# Nanobody substitutions against an archaeal cupin protein

The target is a cupin domain-containing protein from Archaea.

Target sequence: MKIINMRDLKEVSSSGERGQVIIIDCINEKDIVLGVREIGPNSMAPKRPHHHPLRQAMFVIEGTGFVTNGIERYRFKPGDFIVIDTNEEHYFESEGERVKMIEVRFP

Starting nanobody, numbered sequentially along the chain: QVQLQESGGGSVQAGGSLTLSCAASGYTFSDYYMGWFRQAPGKENEGVAAINPDGIGTTYADSVKGRFTISRDNAKDTVYLRMNSLKPEDTAIYYCASVKDFPRVREDWEYWGQGTQVTVSS

Predicted structure:
């Protein structure tokens, strides 16, 4: 058992279409990812829409914005779970506030 | 000039299957997102399915998940919608659409076909 504070983890900056995303992974393995994602205000990420062969869920800690799969667009707020199917294209936009989310990818 | 032409529509009994095709021309098909939309009488146009340029990234409306499959053949410049377990509520005009960059809203879809009628009877 170990306890790790996210401040002790490595921050990686990844470019969005507009703005940047801060990536902080606690676990990043072949079949499991657990981390924090921070999107600045008025931002759009990732740089290009993407998909994963793993199942994915997000939990919104802070901020509001939109998520789209290319045919539908949903508003999200703190406390929302965003469940993304295997290989579902997705794209995030933030509004006037920073967005912070937990990301989990799993089989 | 970009052209999208749907085919494969028709009438079928509930529980039946149809496959729609959309032939594209006038651009580099493999660079484009492809999608299927539908409009039922008295209802708004809605997204059904979409597929990214590489053919792996796919999206489905919840109402069609598990029943419909989108696919593409970049060698033939064609996108398909295989529709299984059809229901009367699937009755609509089905439209093929295309866009170069990932669409955030329906209005981002650039090119549209003429539509093909699908009718599912009880």
């Amino acid at each position: 058992m170990k306890i790790i504070n996210m401040r002790d983890l490595k921050e990686v900056s990844s470019s969005g279409e507009r703005g940047q995303v801060i990536i902080i992974d606690c676990i990043n393995e072949k079949d499991i990812v657990l981390g924090v994602r921070e999107i600045g205000p008025n931002s759009m990420a990732p740089k290009r829409p993407h998909h994963h062969p793993l199942r994915q869920a997000m939990f919104v800690i802070e901020g509001t914005g939109f998520v789209t799969n290319g045919i539908e667009r949903y508003r999200f707020k703190p406390g929302d779970f965003i469940v993304i199917d295997t290989n579902e294209e997705h794209y995030f936009e933030s509004e006037g506030e920073r967005v912070k989310m937990i990301e989990v990818r799993f089989p | 000039q970009v052209q999208l032409q749907e085919s494969g529509g028709g009438s079928v009994q509930a529980g039946g299957s149809l496959t729609l095709s959309c032939a594209a021309s006038g651009y580099t098909f493999s660079d484009y997102y492809m999608g299927w939309f539908r409009q039922a009488p008295g209802k708004e146009n809605e997204g059904v399915a979409a597929i990214n340029p590489d053919g792996i990234g796919t999206t489905y409306a919840d109402s069609v998940k598990g029943r419909f499959t989108i696919s593409r053949d970049n060698a033939k410049d064609t996108v398909y919608l295989r529709m299984n377990s059809l229901k009367p509520e699937d009755t609509a005009i089905y439209y093929c659409a295309s866009v170069k960059d990932f669409p955030r809203v329906r209005e981002d879809w650039e090119y549209w076909g003429q539509g093909t009628q699908v009718t599912v009877s009880s």

Every structure and binding effect described here, however believable, is computed and has not been measured.

## The CDR3 loop and neighbouring CDR1

Round 1. How does F102L + P103L, in the nanobody's CDR3, compare with the starting baseline?

Result: It ranks lower, and the baseline stays. In the starting design, F102 lies against target P49, T68, N69, G70, E89 and Y91, while P103 rests on target G70. With both replaced by leucine, no reliable binding arrangement emerges. Losing the broad aromatic ring or the proline's restraint on the loop could be responsible.

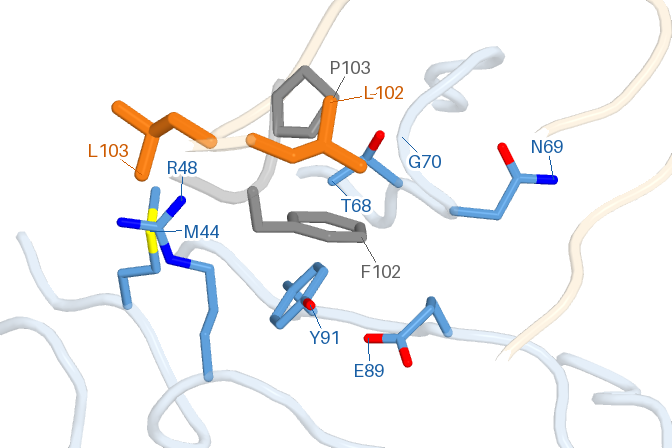
F102L + P103L near target T68, N69, G70, E89 and Y91, with old side chains in gray, new ones in orange and target residues in blue. Only one of the repeated predictions is pictured each time, with dashes for its possible hydrogen bonds; the discussion ignores those that don't recur across predictions.

Round 2. What happens with Y33Q + F102L, which pairs CDR1 with CDR3?

Result: The variant underperforms in silico and is dropped. Binder Y33 only grazes target P49 and E89 in the baseline, whereas F102 makes extensive contact. The placement of the variant is uncertain. F102L is common to both rounds so far, which makes it a suspect, but it is never tested alone.

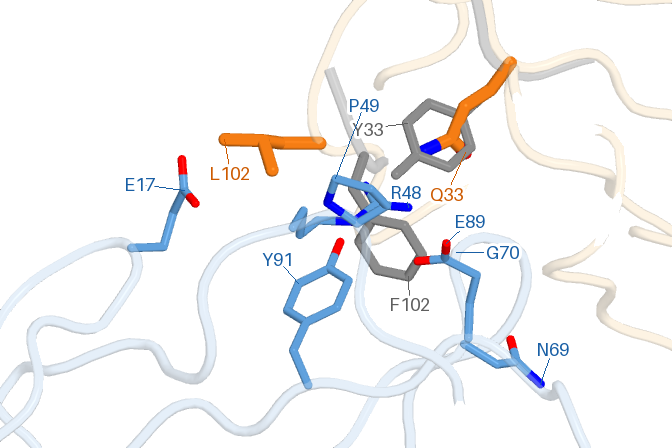
Y33Q + F102L beside target R48, P49, G70, E89 and Y91.

Round 3. How does F102T fare on its own?

Result: Predicted affinity increases, and this design becomes the baseline. Threonine gives up most of the phenylalanine's contacts, but it sits against target R48 and P49 and forms a backbone hydrogen bond to R48. Binder R104 gains a backbone-to-backbone hydrogen bond with target G70, and framework F37 meets target I71.

The costs are that R104 comes close to the similarly charged target R48, binder N52 stops packing on target E89, and binder I56 leaves target H51. A smaller residue at 102 seems to let CDR3 settle where its main chain can bond.

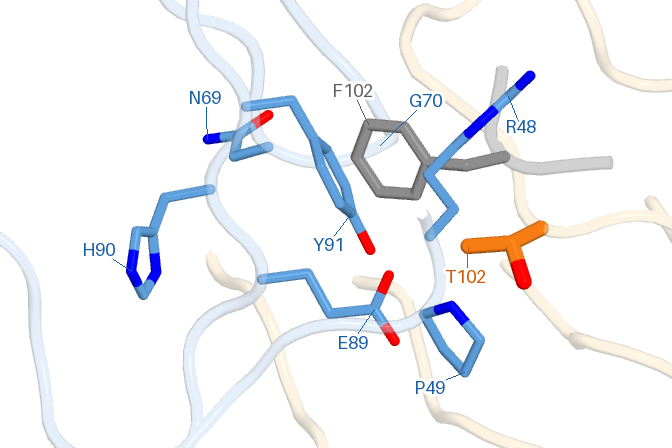
F102T among target R48, P49, G70, E89 and Y91.

## CDR2 and CDR3 around target H51 and R48

Round 4. What does N52D do in CDR2?

Result: It ranks far worse and is set aside. Binder N52 hydrogen-bonds to target H51 and E89. Aspartate has nearly the same shape and keeps the H51 bond, but it places a negative charge beside E89. Binder Y33 also loses a hydrogen bond to E89, and T102 loses its hold on target R48. Repulsion between the acids probably disturbs more than the substituted site.

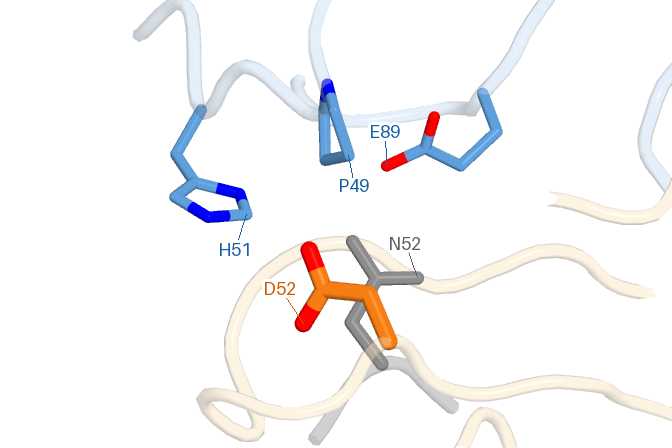
N52D next to target P49, H51 and E89.

Round 5. How does the CDR2 pair D54N + I56S compare?

Result: Predicted affinity decreases sharply, so neither substitution is kept. Binder position 54 has no stable target contact either way. I56 packs against target N87, and serine exchanges that for hydrogen bonding to target H51. Meanwhile binder N52 loses its own bond to H51, and T102 leaves target R48 while gaining contact with Y91. The new polar contacts apparently do not repay these losses.

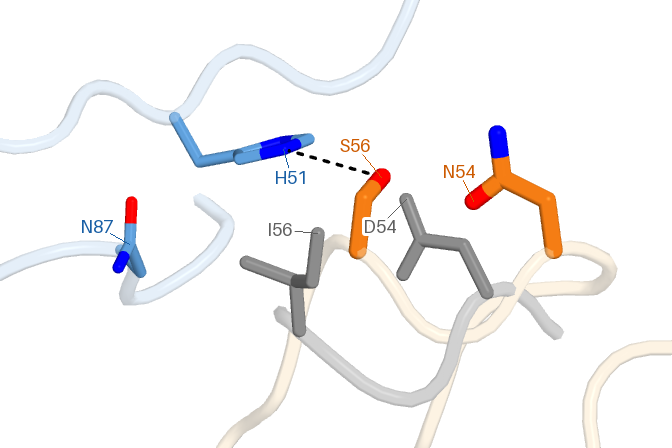
D54N + I56S near target H51 and N87.

Round 6. What follows from T102R + V105G in CDR3?

Result: This pair underperforms the baseline in silico by a wide margin and is discarded. R102 forms a salt bridge with target E17, bonds to the backbone of P46 and packs on R48 and Y91, but the backbone bond to R48 disappears. Binder V105 rests on target T68 and R73, whereas glycine only brushes the surface.

Binder I56 regains target H51, but the bonds from binder R104 to target G70 and from binder Y33 to target E89 are lost. Extra bulk at 102 or lost packing at 105 could each outweigh the new salt bridge.

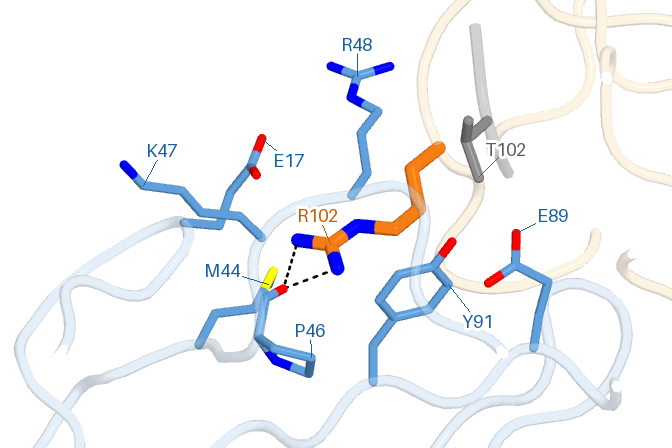
T102R with target E17, P46, R48 and Y91.

Round 7. How does N52H + P103M, spanning CDR2 and CDR3, perform?

Result: It ranks much lower, leaving the baseline in place. H52 packs on target P49, H51 and E89 without the asparagine's hydrogen bonds, although binder D54 picks up a bond to H51. M103 keeps the proline's contact with target G70 and also reaches E89. However, the backbone bonds from binder T102 to target R48 and from binder R104 to target G70 both break. The larger side chains may push the loops out of position.

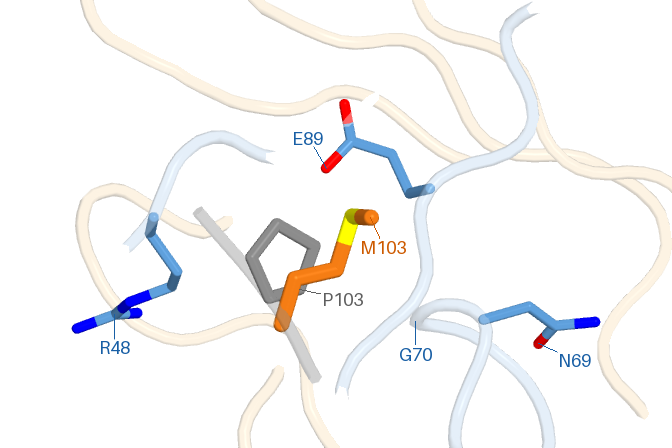
P103M alongside target R48, N69, G70 and E89.

## CDR3 and CDR2 along target N69 to R73

Round 8. What is the effect of P103Y + R104K in CDR3?

Result: A steep decrease in predicted affinity rules it out. In the baseline, P103 touches target G70. R104 forms a salt bridge with target E17, packs on M44 and R48, and makes backbone hydrogen bonds with T68 and G70. The variant has no dependable pose. Lysine keeps the charge but lacks arginine's flat guanidinium group, and tyrosine removes the proline's rigidity, so either could matter.

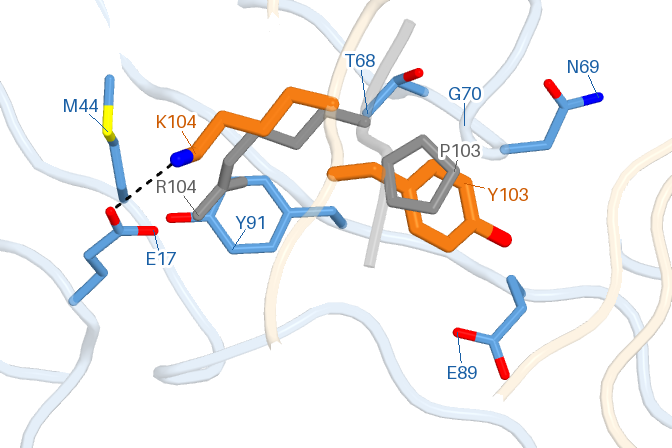
P103Y + R104K near target E17, M44, T68 and G70.

Round 9. How does T59S, in CDR2, compare with the baseline?

Result: It ranks worse and is not carried forward. Serine preserves the hydrogen bond to the backbone of target N69 and the packing on N69 and I71, but it loses contact with E88. Binder Y33 also loses its bond to target E89, binder F37 leaves target I71, and binder R104 loses its bond to target G70. Threonine's methyl group probably helps seat the nanobody.

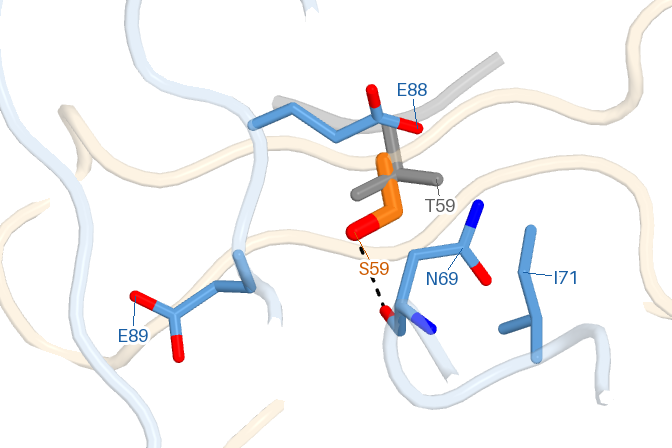
T59S beside target N69, I71, E88 and E89.

Round 10. What does R106Y do in CDR3?

Result: Predicted affinity decreases, and the arginine stays. Binder R106 forms a salt bridge with target E72, whereas tyrosine only skims target G70 and I71. The likely explanation is that this site rewards a complementary charge and gives an aromatic ring little to pack against.

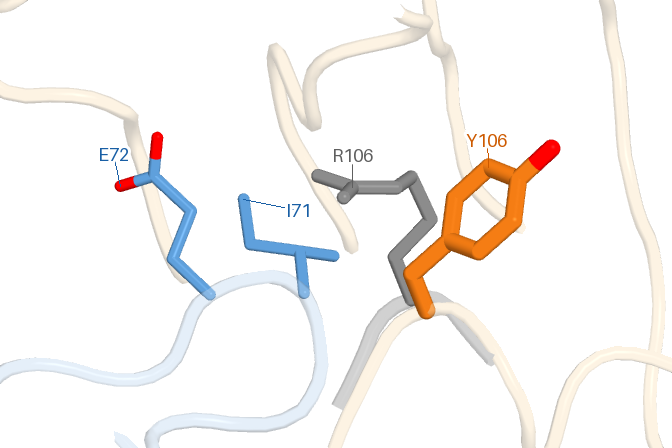
R106Y near target I71 and E72.

Round 11. How does the CDR3 pair R104F + W109S fare?

Result: It underperforms badly in silico and is dropped. Phenylalanine cannot reproduce the salt bridge from binder R104 to target E17. Serine lacks the indole of W109, a residue that bonds to the backbone of target G70 and packs on I71. The variant cannot be placed with confidence, and the two substitutions' effects cannot be separated.

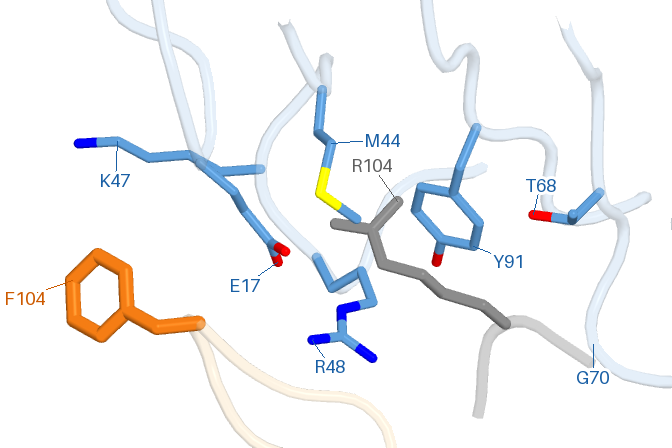
R104F, with the variant laid onto the earlier design's pose, near target E17, M44, R48, T68 and G70.

Round 12. What happens with P103F + R106G, also in CDR3?

Result: The design ranks far lower, and the baseline holds. No trustworthy pose is found once the proline on target G70 and the arginine paired with target E72 are both gone. Round 10 suggests that losing R106 is costly in itself. Removing a proline while adding a glycine may also make the loop too flexible.

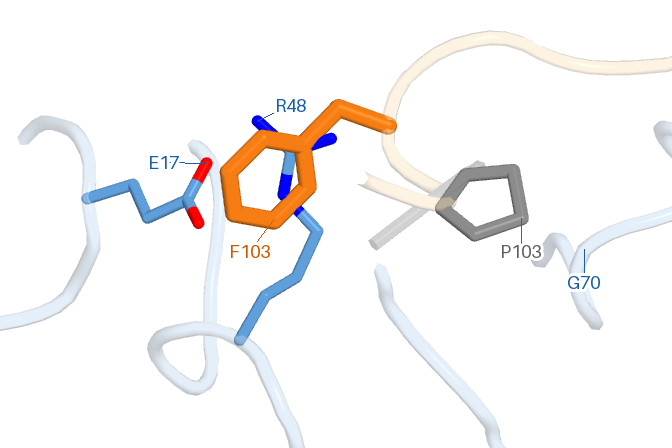
P103F, with the variant laid onto the earlier design's pose, near target E17, R48 and G70.

## CDR2 by target H51 and N87, with the adjoining loops

Round 13. How does T58R + T102A, in CDR2 and CDR3, compare?

Result: It outperforms the baseline in silico and replaces it. R58 keeps the backbone-to-backbone hydrogen bond with target N87. A102 keeps both the backbone bond to target R48 and the packing on R48 and P49, so threonine's hydroxyl appears dispensable there. The unchanged contacts do not explain the gain, and neither substitution can take sole credit.

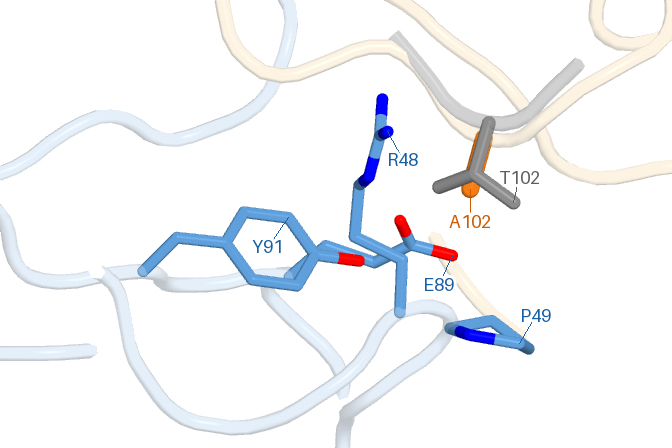
T102A with target R48, P49, E89 and Y91.

Round 14. What comes of G57N + D108G, in the same two loops?

Result: Predicted affinity decreases greatly, and the pair is discarded. Binder G57 lightly touches target H51 and N87, and binder D108 lightly touches target R48, yet the variant has no reliable pose. Such faint contacts explain little. The glycine may permit a turn or close approach that asparagine cannot, or losing the acid near R48 may matter.

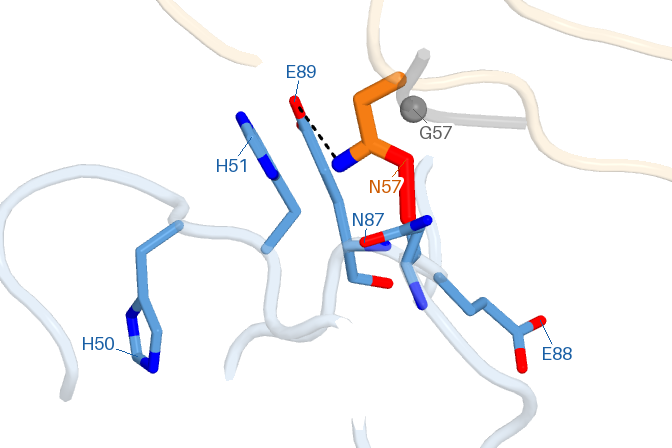
G57N near target H50, H51, N87 and E89.

Round 15. How does N52I perform in CDR2?

Result: It ranks far worse, so asparagine stays. Isoleucine packs on target H51 and E89 but cannot make the baseline's hydrogen bond to H51. Binder Y33 loses its bonding and packing with target E89, and binder T59 leaves target E88, although binder R104 gains packing on target T68. Together with the aspartate and histidine variants, this suggests that position 52 suits a compact, neutral, polar side chain.

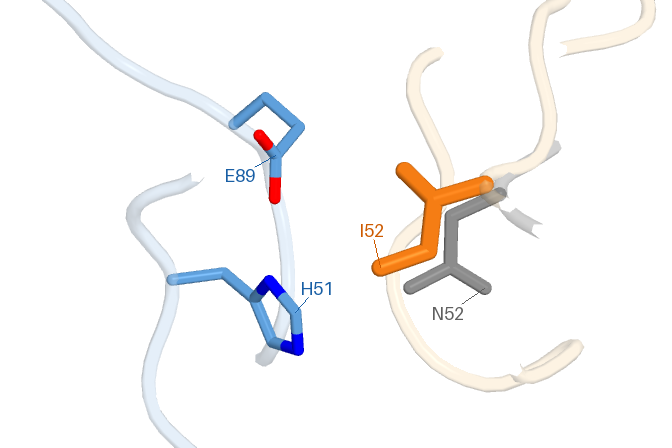
N52I between target H51 and E89.

Round 16. What is the effect of Y33L + G57V, in CDR1 and CDR2?

Result: The variant underperforms heavily in silico and is set aside. In this baseline, binder Y33 packs on target E89 and hydrogen-bonds to it, and leucine has no hydroxyl to offer. Valine adds a branched side chain where glycine sits close to target H51 and N87. Either change could account for the failure to find a convincing pose.

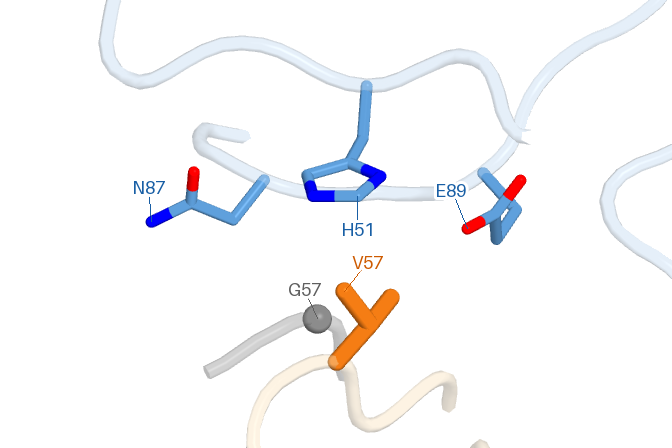
G57V beside target H51, N87 and E89.

Round 17. What does G57E do by itself?

Result: It ranks much lower and is not kept. This single substitution, at a site that only grazes target H51 and N87, is enough to leave the binding arrangement unresolved. Amide, hydrophobic and acidic replacements have all accompanied large losses, though only this one is isolated. A need for glycine's small size or backbone freedom would fit them all.

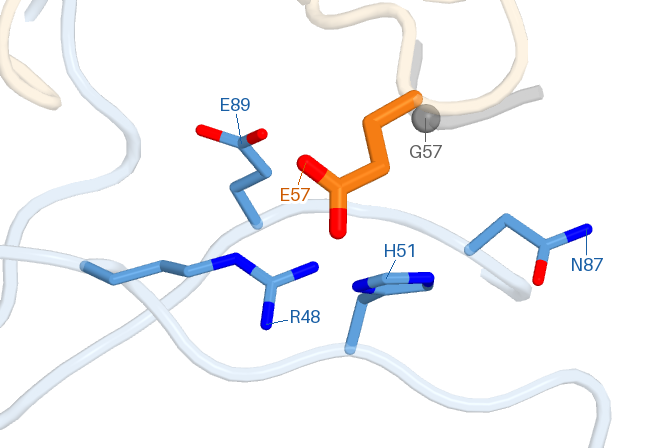
G57E near target R48, H51, N87 and E89.

## CDR3 near target R73, with CDR2 and CDR1

Round 18. How does G55E + V105D, in CDR2 and CDR3, fare?

Result: Predicted affinity increases, making this the new baseline. Binder position 55 has no lasting target contact before or after. D105 retains the valine's packing on target T68 and R73, adds contact with E72 and forms a salt bridge with R73.

Binder D54 takes over from N52 in bonding to target H51, N52 packs on target E89, and framework K65 packs on target D85, while binder R104 leaves target Y91. The new charge pair is a plausible source of the gain, but a contribution from G55E cannot be excluded.

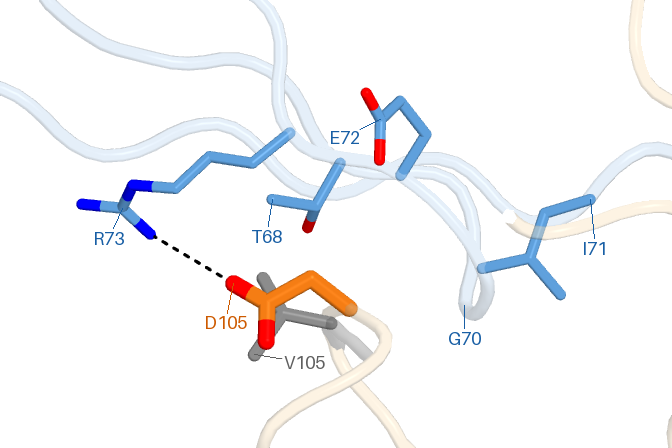
V105D with target T68, E72 and R73.

Round 19. What follows from D31K + E107R, in CDR1 and CDR3?

Result: The variant ranks about level with the baseline, which is retained. Binder position 31 makes no consistent target contact with either charge, and neither does E107. R107 packs against target R73 but brings like charges together, and binder K65 loses its packing on target D85. These effects may cancel, or each may be small.

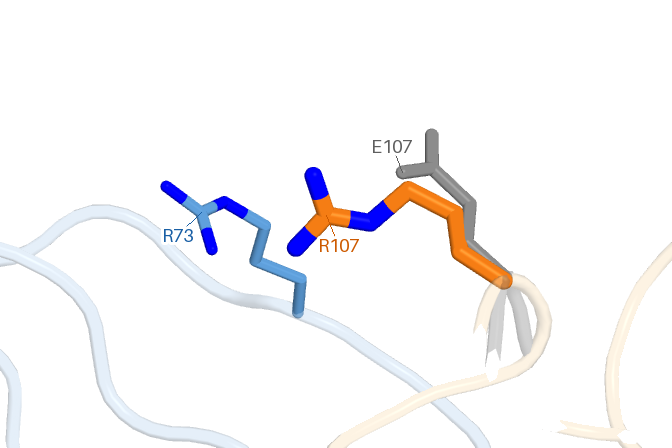
E107R next to target R73.

## The whole interface

The best design is the baseline from round 18. It carries G55E + T58R + F102A + V105D relative to the starting nanobody, ranks far higher than that design, and has a confidently predicted interface.

Final sequence: QVQLQESGGGSVQAGGSLTLSCAASGYTFSDYYMGWFRQAPGKENEGVAAINPDEIGRTYADSVKGRFTISRDNAKDTVYLRMNSLKPEDTAIYYCASVKDAPRDREDWEYWGQGTQVTVSS

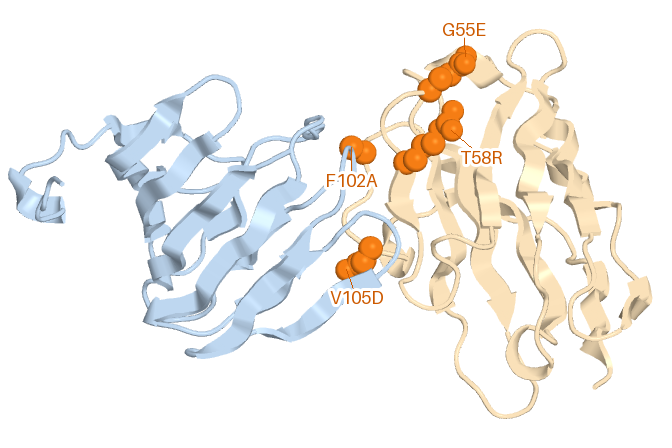
The final complex, with the target in pale blue, the nanobody in pale orange and side chains that differ from the start as orange spheres.

In CDR3, the predictions favor a small residue at binder position 102, alanine or threonine, whose backbone can bond to target R48. Binder P103, R104 and W109 line the target's T68 to G70 stretch, where the hydrogen bonds involve backbone atoms, and framework F37 covers target I71. Those three CDR3 residues are replaced only in paired substitutions, so keeping them is prudent, although their individual importance is untested.

Complementary charges surround this core. Binder D105 pairs with target R73, R106 with target E72, D108 with target R48, and K65 with target D85. Of these binder residues, only R106 is tested alone.

On the other side of the interface, the predictions favor neutral hydrogen-bonding residues, binder Y33 and N52, at target E89, with binder D54 bonding to target H51. They also favor hydrophobic I56 against target H51 and N87, glycine at 57, a backbone bond from 58 to target N87, and threonine at 59 against target N69, I71 and E88.

The changes to avoid are an acidic or hydrophobic residue at 52, a side chain at 57, bulk at 102, and the loss of the methyl group at 59 or the positive charge at 106. In these models, a new contact seldom pays if it comes at the cost of the backbone bonds to target R48 and G70.